# Designing a minibinder for a Flectobacillus adhesin domain

How can a small protein grip a site built largely from β-strands? Strand edges offer backbone hydrogen bonds, but a partner must also accommodate the hydrophobic, polar and charged side chains around them. Here a 65-residue minibinder faces that problem on an adhesin domain-containing protein from Flectobacillus sp. BAB-3569. All structures and outcomes below are model predictions, not laboratory measurements.

Target sequence: MKISYSKLNIDKANIIKLANMFGSVMLDQVNTIEGNLQYSNGKIGTIKENGKIYISYSDGLELRELPNSLKSLDLKCNYTTVKLPVTSDCNADFDVTVNYANFKYPSDKCTLTVNPDDENSQKRMGFIPQKNYKGKIGKGTGTKIVIHSNYGGVKFLEK

Starting binder: DRPETNTATIENDPDSPMDIARYTIIFQKGDNKRKVDLEVKRGEKKTVTATLKGKGKFVITITQN

The predicted pose of the binder on its target:
Amino acid sequence: MKISYSKLNIDKANIIKLANMFGSVMLDQVNTIEGNLQYSNGKIGTIKENGKIYISYSDGLELRELPNSLKSLDLKCNYTTVKLPVTSDCNADFDVTVNYANFKYPSDKCTLTVNPDDENSQKRMGFIPQKNYKGKIGKGTGTKIVIHSNYGGVKFLEK
Amino acid sequence: DRPETNTATIENDPDSPMDIARYTIIFQKGDNKRKVDLEVKRGEKKTVTATLKGKGKFVITITQN
Repeated sequence: MKISYSKLNIDKANIIKLANMFGSVMLDQVNTIEGNLQYSNGKIGTIKENGKIYISYSDGLELRELPNSLKSLDLKCNYTTVKLPVTSDCNADFDVTVNYANFKYPSDKCTLTVNPDDENSQKRMGFIPQKNYKGKIGKGTGTKIVIHSNYGGVKFLEK
Repeated sequence: DRPETNTATIENDPDSPMDIARYTIIFQKGDNKRKVDLEVKRGEKKTVTATLKGKGKFVITITQN
């Protein structure tokens, strides 16, 4: 049985500063967001300029779109799965660090410049719980994505 | 200084374990500010709208209590 709490819904806003302890957060469109979410579920349509979100012990954080207007996305996650959409017209540089978790990405849309999972890295280092992935979505040169996640998966989902 | 309108909607689900969901919402544009404290009972849906004039960007600060 899934427990359902309160739901916050905002269609459009310029700047949102949010602290949510329990429940769902649904934002359709925002230019800039600063969020602190715990025991929550976050679904955001479009962050047009900047996003900085701390999310812990949560069902998940999902974005519907990564527009080319987005300058920076900084996510810090604990015990929370993060899902970011990747389309053929997305361009970003990413720096994803996961601890005791996995990072999944579409290999036909992402180019890694640092890959801890390649054969030579695995042989030389052995098992290390912290992994860092750096690379580009599309052409890069655009959005800067920085993600640190502990005990939560990070997924770039092909759209 | 063109007026801007922003809206936030809170629904406390009918099967929620919380009798009352509590939010503080601060709408601010420049020097103009409106603070709203909401209590949303189980099964209720409340919408808060603020229209503010002023220079600067419209900021919505939301805290769930």

The binder's first strand pairs with target Lys7 and Asn9, and its fifth with target Ile15, Lys17 and Ala19. A binder loop rests against target Ile3 to Ser6. Each candidate makes substitutions in the running best, initially the starting binder, and is compared with it.

## Lys57 to Gln and Ile62 to Val

What follows from removing a loop charge and shortening a strand side chain?

Result: The pair is predicted to be tolerated, with no real change, so the starting binder stays. Gln57 touches target Asn14 and Ile15 as lysine did. Val62, still hydrophobic and β-branched, keeps the packing against target Leu8 and Leu18 and the backbone bonds to Lys17 and Ala19.

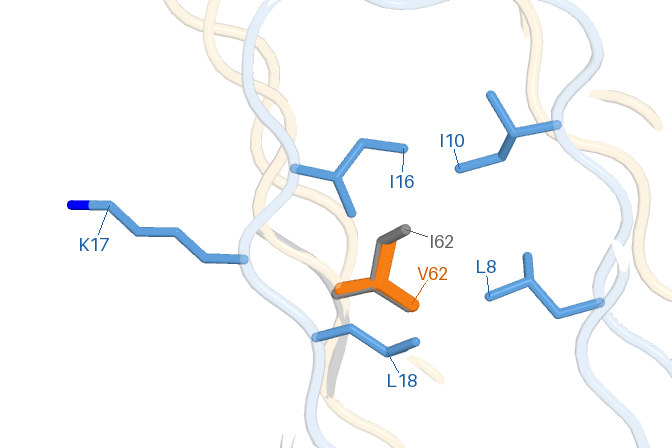
Ile62 to Val near target Leu8 and Leu18, with the old side chain gray, the new one orange and target residues blue. Each close-up shows one of several predicted models, with close polar atoms joined by dashes; the text goes by what most predictions agree on, which may be fewer bonds.

## Lys57 to Arg and Phe58 to Pro

How does the binder fare with this loop rebuilt?

Result: Predicted affinity increases, and both substitutions enter the running best. Arg57 retains lysine's packing and adds a hydrogen bond to target Asn14 and a salt bridge to Glu49, plausibly through its long reach and multiple donors. Pro58 keeps the backbone bond to target Ile15, now touches Asn14 and may stiffen the loop. Binder Asp13 loses its hydrogen bond to target Ser4 and salt bridge to Lys7. The credit cannot be divided between the substitutions.

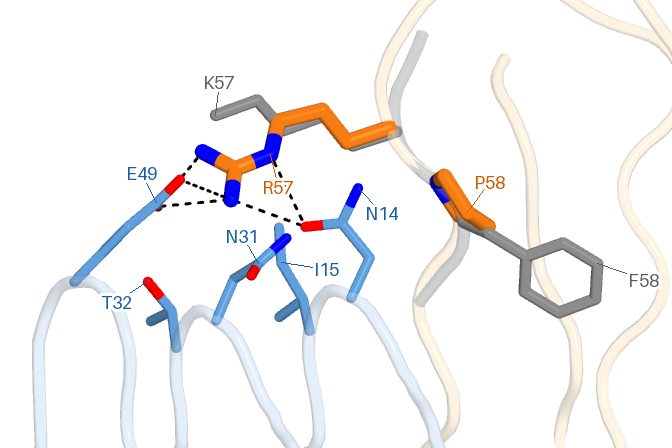
Lys57 to Arg and Phe58 to Pro beside target Asn14, Ile15 and Glu49.

## Asp13 to Phe and Arg57 to His

What happens when two charged loop residues become rings?

Result: This candidate scores below the running best and is dropped. Where Asp13 only grazed target Tyr5, Phe13 bonds to its backbone and packs against Ser4, Ser6 and Lys7. However, the shorter, mostly neutral His57 keeps only the hydrogen bond to target Asn14, losing the packing and the Glu49 salt bridge. Binder Tyr23 also stops packing against target Ser6. These losses may outweigh the gains.

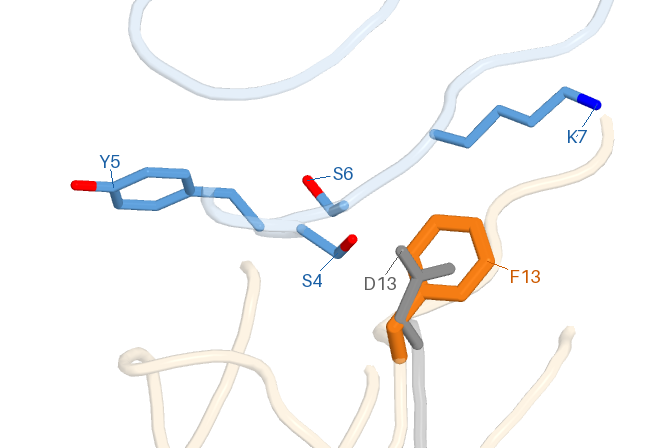
Asp13 to Phe beside target Ser4, Tyr5, Ser6 and Lys7.

## Thr9 to Ile and Asp13 to Arg

Does the site suit a hydrophobic strand residue and a reversed loop charge?

Result: Predicted affinity decreases sharply, and neither substitution is kept. Ile9 preserves the backbone bond to target Asn9, and Arg13 forms one with Tyr5, so the contacts do not explain the drop. Repulsion between Arg13 and target Lys7 is one possibility.

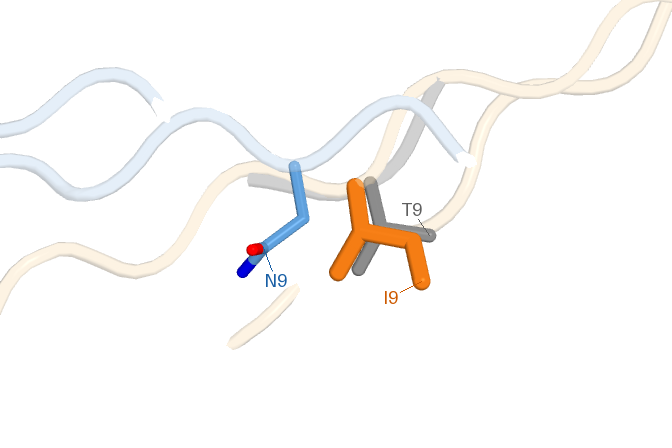
Thr9 to Ile opposite target Asn9.

## Ala21 to Val and Gln64 to Leu

What does extra hydrophobic surface do here?

Result: The pair is expected to hurt and is discarded. Val21 packs against target Tyr5 and Ser6, whereas alanine hardly reached Ser6. Leu64 keeps the backbone bond to target Ala19 and touches Met21, but loses glutamine's hydrogen bonds to Ser6, Asn20 and the backbone of Met21 and Phe22. Binder Asp13 regains its salt bridge and Tyr23 bonds to target Asn20, while Pro17 and Tyr23 lose packing. The missing amide is a plausible cause.

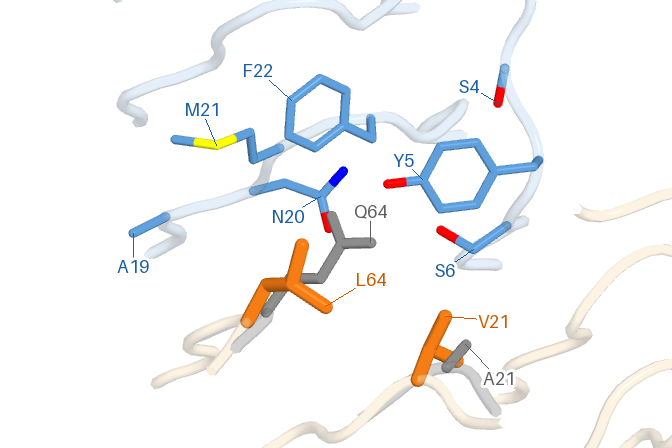
Gln64 to Leu and Ala21 to Val near target Tyr5, Ser6, Asn20 and Met21.

## Ser16 to Leu and Gln64 to Tyr

How are two larger side chains received?

Result: They are predicted to destabilize the complex, so the running best stands. Leu16 touches target Tyr5 as serine did. Tyr64 packs against target Asn20, Met21 and Phe22 but makes none of glutamine's side-chain hydrogen bonds. Again binder Tyr23 bonds to target Asn20 and Pro17 leaves target Ile3. Together with Leu64, this suggests that packing cannot replace the amide.

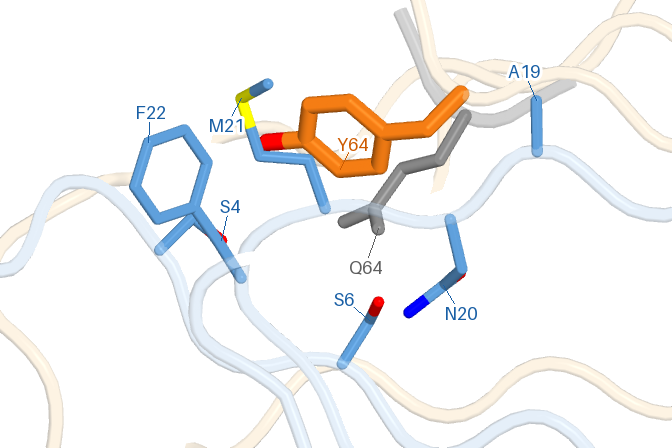
Gln64 to Tyr beside target Asn20, Met21 and Phe22.

## Met18 to Glu and Thr63 to Trp

What comes of a new acid and a bulky aromatic?

Result: The candidate scores about level with the running best and is not adopted. Glu18 touches target Tyr5, where Met18 had no stable contact in the running best. Trp63, like threonine, only brushes target Ala19, so its bulk probably points away from the interface.

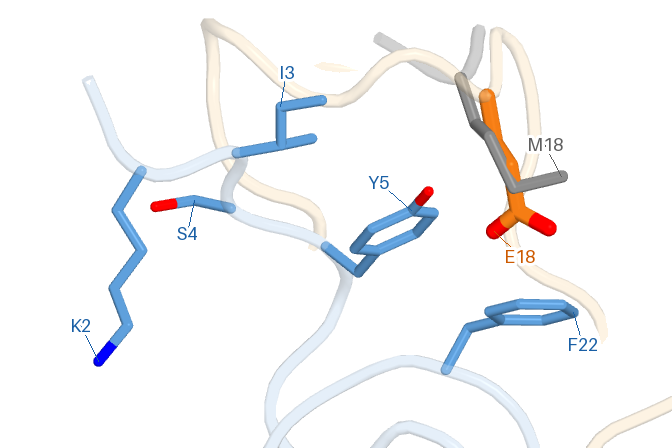
Met18 to Glu near target Tyr5 and Phe22.

## Thr9 to Asp and Leu38 to Val

What is the effect of an acid in the first strand and a smaller residue in the third?

Result: The pair is predicted to be advantageous and joins Arg57 and Pro58 in the running best. Asp9 makes the same backbone bond to target Asn9, and position 38 has no stable target contact before or after. Binder Gln64 even loses its hydrogen bonds to target Ser6 and Asn20. The contacts leave the gain unexplained; Asp9 might complement this lysine-bearing surface, or Val38 might suit the binder's sheet.

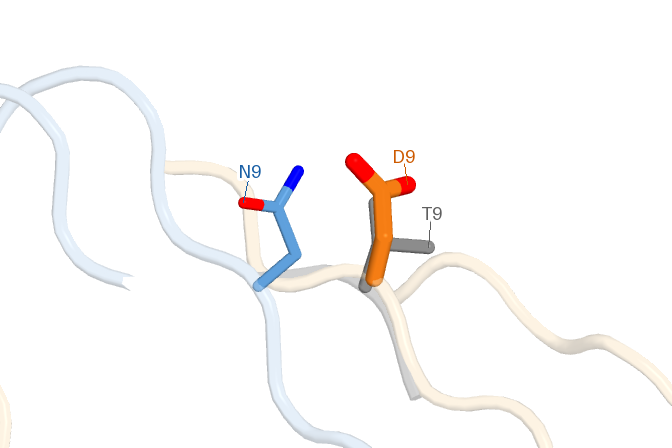
Thr9 to Asp opposite target Asn9.

## Thr7 to Ser and Ile62 to Val

What happens when two strand residues each lose a methyl group?

Result: The candidate scores far below the running best and is rejected. No reliable complex is modelled. Thr7 only skimmed target Asn9 and Ile10, while Ile62 packed against Leu8 and Leu18. Since Val62 was tolerated earlier, the cause may be serine's weaker strand preference, the combination or the changed background.

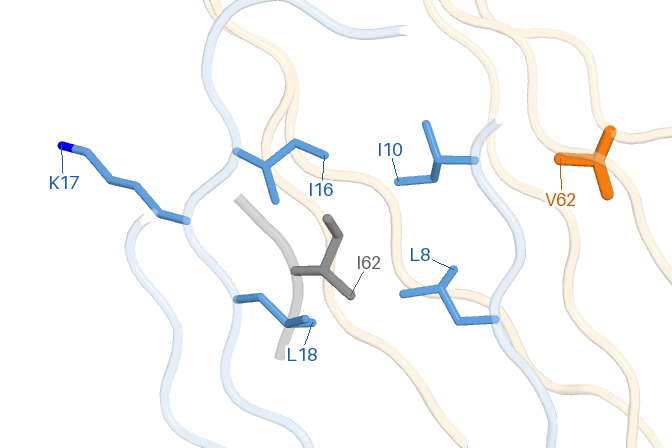
Ile62 to Val, overlaid on the earlier pose, near target Leu8 and Leu18.

## Glu11 to Ser and Arg57 to Ser

Can serine stand in for two long, charged residues?

Result: A large fall in affinity is predicted, and the running best is unchanged. Ser11 keeps the backbone bond to target Lys7, but Ser57 loses all of arginine's contacts with Asn14, Ile15 and Glu49. The binder shifts: its Glu4 and Asn6 meet target Asn14 and Ala13 respectively, while its Asp13, Pro17 and Met18 lose packing around target Ile3 to Tyr5. Arg57 may help hold the pose.

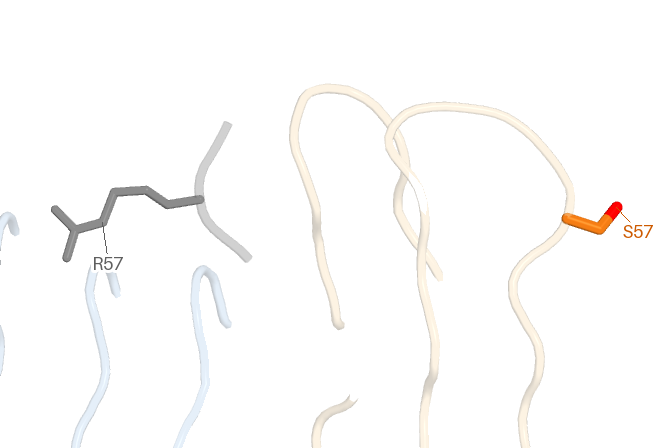
Arg57 to Ser, with the old binder overlaid on the new pose.

## Asp9 to Thr and Ile60 to Leu

What follows from restoring threonine and moving a side-chain branch?

Result: Predicted affinity decreases, so Asp9 and Ile60 remain. Both positions keep their backbone bonds, and Leu60 adds packing against target Ile10 and Ile16. Binder Ile62, Met18 and Gln64 also gain contacts, though Ala8 loses target Ile10. A busier interface thus ranks lower, perhaps because Asp9 matters or because leucine suits the strand less well.

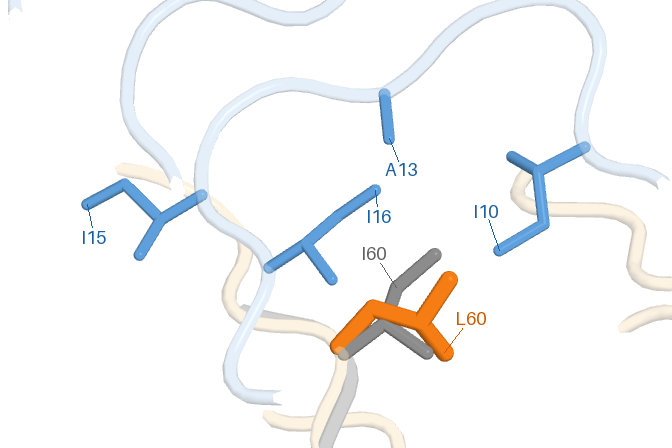
Ile60 to Leu near target Ile10 and Ile16.

## Glu11 to Trp and Ile62 to Tyr

How do aromatics fare in both pairing strands?

Result: They are predicted to be severely damaging and are set aside. The model finds no dependable pose. Glu11 paired with target Lys7, and Ile62 fitted against Leu8 and Leu18. Tyrosine may be too large for that hydrophobic spot, although Trp11 could also be responsible.

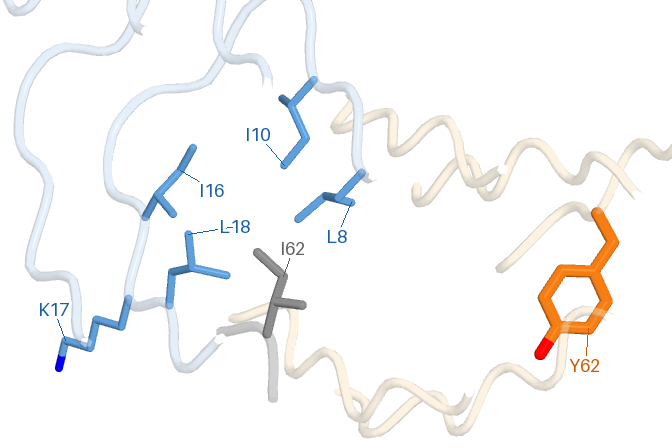
Ile62 to Tyr, overlaid on the earlier pose, near target Leu8 and Leu18.

## Ser16 to Glu and Ile62 to Gln

What do longer polar side chains bring to these positions?

Result: This pair is expected to hurt badly and is not retained. No convincing complex emerges. Ser16 rested on target Tyr5, and Ile62 on Leu8 and Leu18. Those leucines offer an amide no side-chain hydrogen bonds, making Gln62 a likely liability.

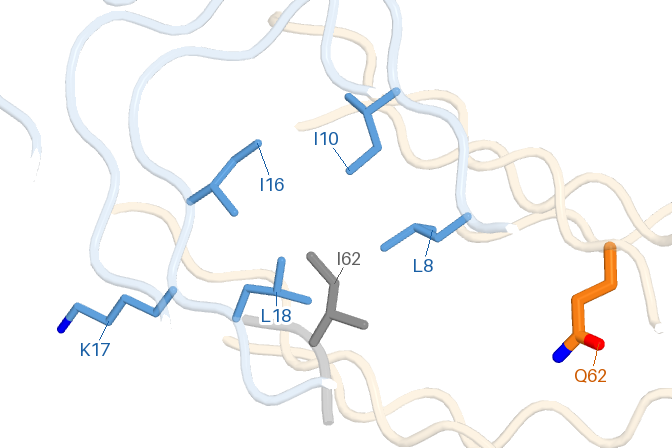
Ile62 to Gln, overlaid on the earlier pose, beside target Leu8, Ile16 and Leu18.

## Ile10 to Gln and Arg57 to His

How does the interface respond to an amide in the strand and an imidazole in the loop?

Result: Predicted affinity drops steeply, and the running best holds. The pose becomes uncertain. Ile10 packed against target Leu8, while Arg57 engaged Asn14, Ile15 and Glu49. An earlier His57 candidate still docked, which suggests that losing hydrophobic Ile10 adds to the damage.

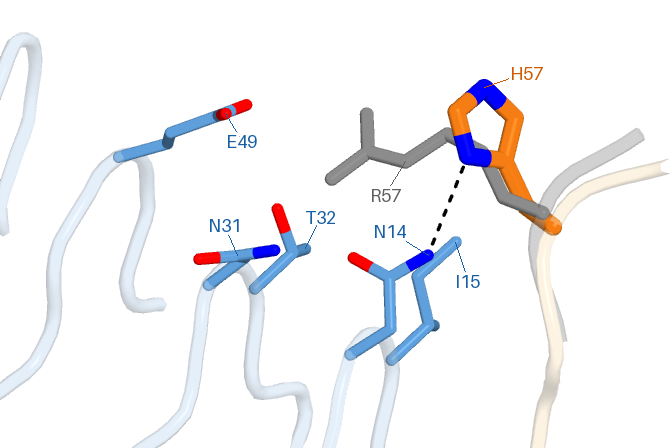
Arg57 to His near target Asn14, Ile15 and Glu49.

## Asp13 to Leu and Ile60 to Trp

What happens with more hydrophobic bulk in the loop and fifth strand?

Result: The complex is predicted to be strongly destabilized, and both substitutions are dropped. In the running best, Asp13 touches target Ser4 and bonds to Tyr5's backbone; Leu13 trades these for packing against Tyr5 and Lys7. Trp60 keeps the backbone bonds to target Ile15 and Lys17 but adds no packing. Binder Gln64 regains its bonds to target Ser6 and Asn20. The contacts do not account for so large a loss.

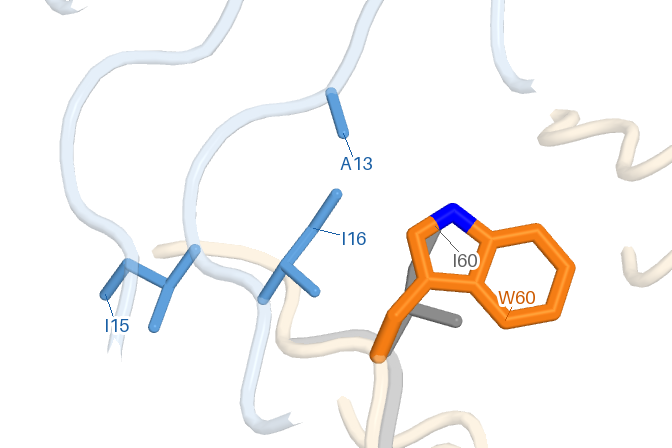
Ile60 to Trp near target Ala13, Ile15 and Ile16.

## Asp13 to Gly and Arg57 to Gly

What is the effect of glycine in two loops?

Result: The candidate scores well below the running best and is discarded. It has no trustworthy pose. Glycine removes the side chains that met target Ser4 at one end of the site and Asn14, Ile15 and Glu49 at the other, and probably loosens both loops.

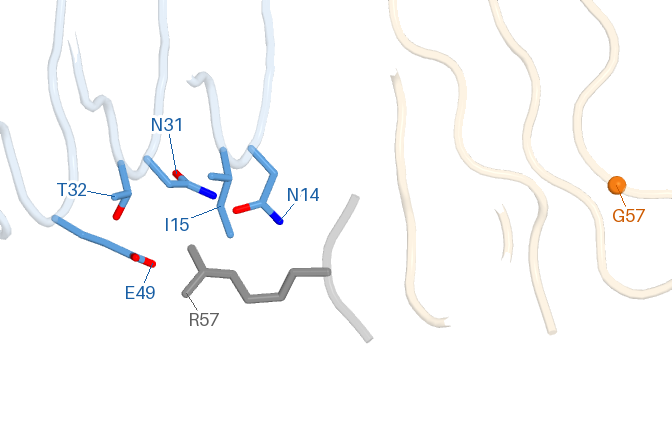
Arg57 to Gly, overlaid on the earlier pose, near target Asn14 and Glu49.

## Asn12 to Val and Ile62 to Asp

What if one strand becomes less polar and the other more so?

Result: Predicted affinity decreases greatly, and neither change is carried forward. The model cannot place the binder with confidence. Asn12 touched target Ser6, while Ile62 covered Leu8 and Leu18. Burying a carboxylate against leucines is probably costly, though Val12 is not tested alone.

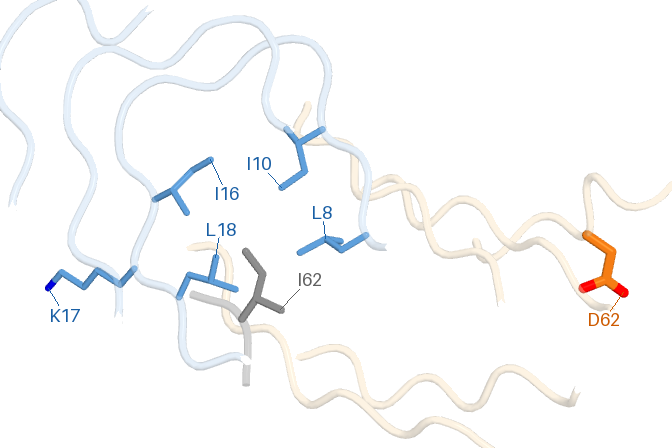
Ile62 to Asp, overlaid on the earlier pose, beside target Leu8 and Leu18.

## Asp9 to Glu and Arg57 to Asp

How does a longer acid combine with a charge reversal?

Result: The combination is predicted to be highly damaging and is rejected. Glu9 adds a side-chain hydrogen bond to target Asn9, and binder Gln64 regains its bonds to target Ser6 and Asn20. Asp57, however, keeps only the packing against target Ile15, losing Asn14 and the salt bridge to Glu49, which it may now repel.

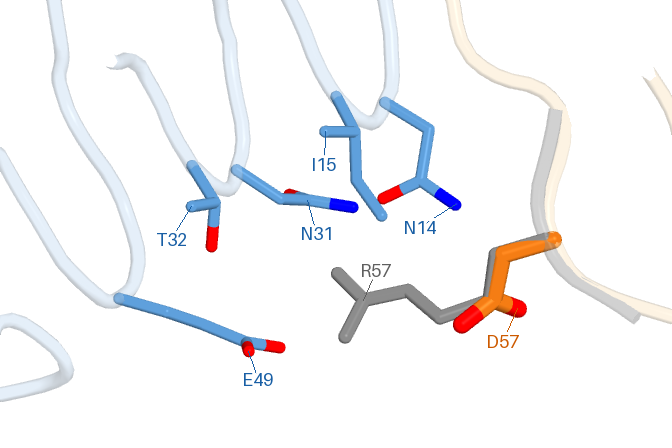
Arg57 to Asp near target Asn14, Ile15 and Glu49.

## The best design

The overall best carries Thr9 to Asp, Leu38 to Val, Lys57 to Arg and Phe58 to Pro. It scores above the starting binder, with a confidently predicted interface.

Final binder: DRPETNTADIENDPDSPMDIARYTIIFQKGDNKRKVDVEVKRGEKKTVTATLKGKGRPVITITQN

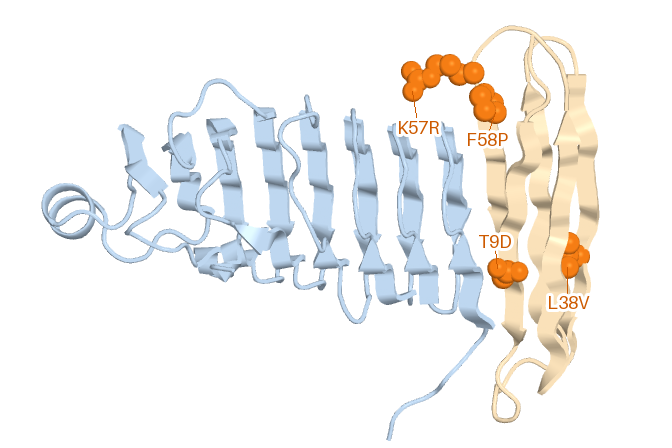
The final complex, with the target pale blue, the binder pale orange and side chains that differ from the start as orange spheres.

## What this target wants

Because substitutions come in pairs, individual preferences remain inferences. The predictions favor backbone pairing on both sides: binder positions 9, 11 and 13 with target Asn9, Lys7 and Tyr5, and positions 58, 60, 62 and 64 with target Ile15 to Met21.

Within this frame, they favor isoleucine at binder positions 10 and 62, against target Leu8 and, for 62, Leu18. Isoleucine is also preferred at 60. Arginine at 57, beside Pro58, reaches target Asn14 and Glu49, while the Gln64 amide bonds to the backbone of target Met21 and Phe22. Aspartate is favored at binder positions 9 and 13, for less clear reasons.

The predictions disfavor polar or aromatic residues at 62, short or acidic ones at 57, and leucine or tyrosine at 64. Extra packing alone is no guide, since several candidates gain contacts while predicted affinity falls.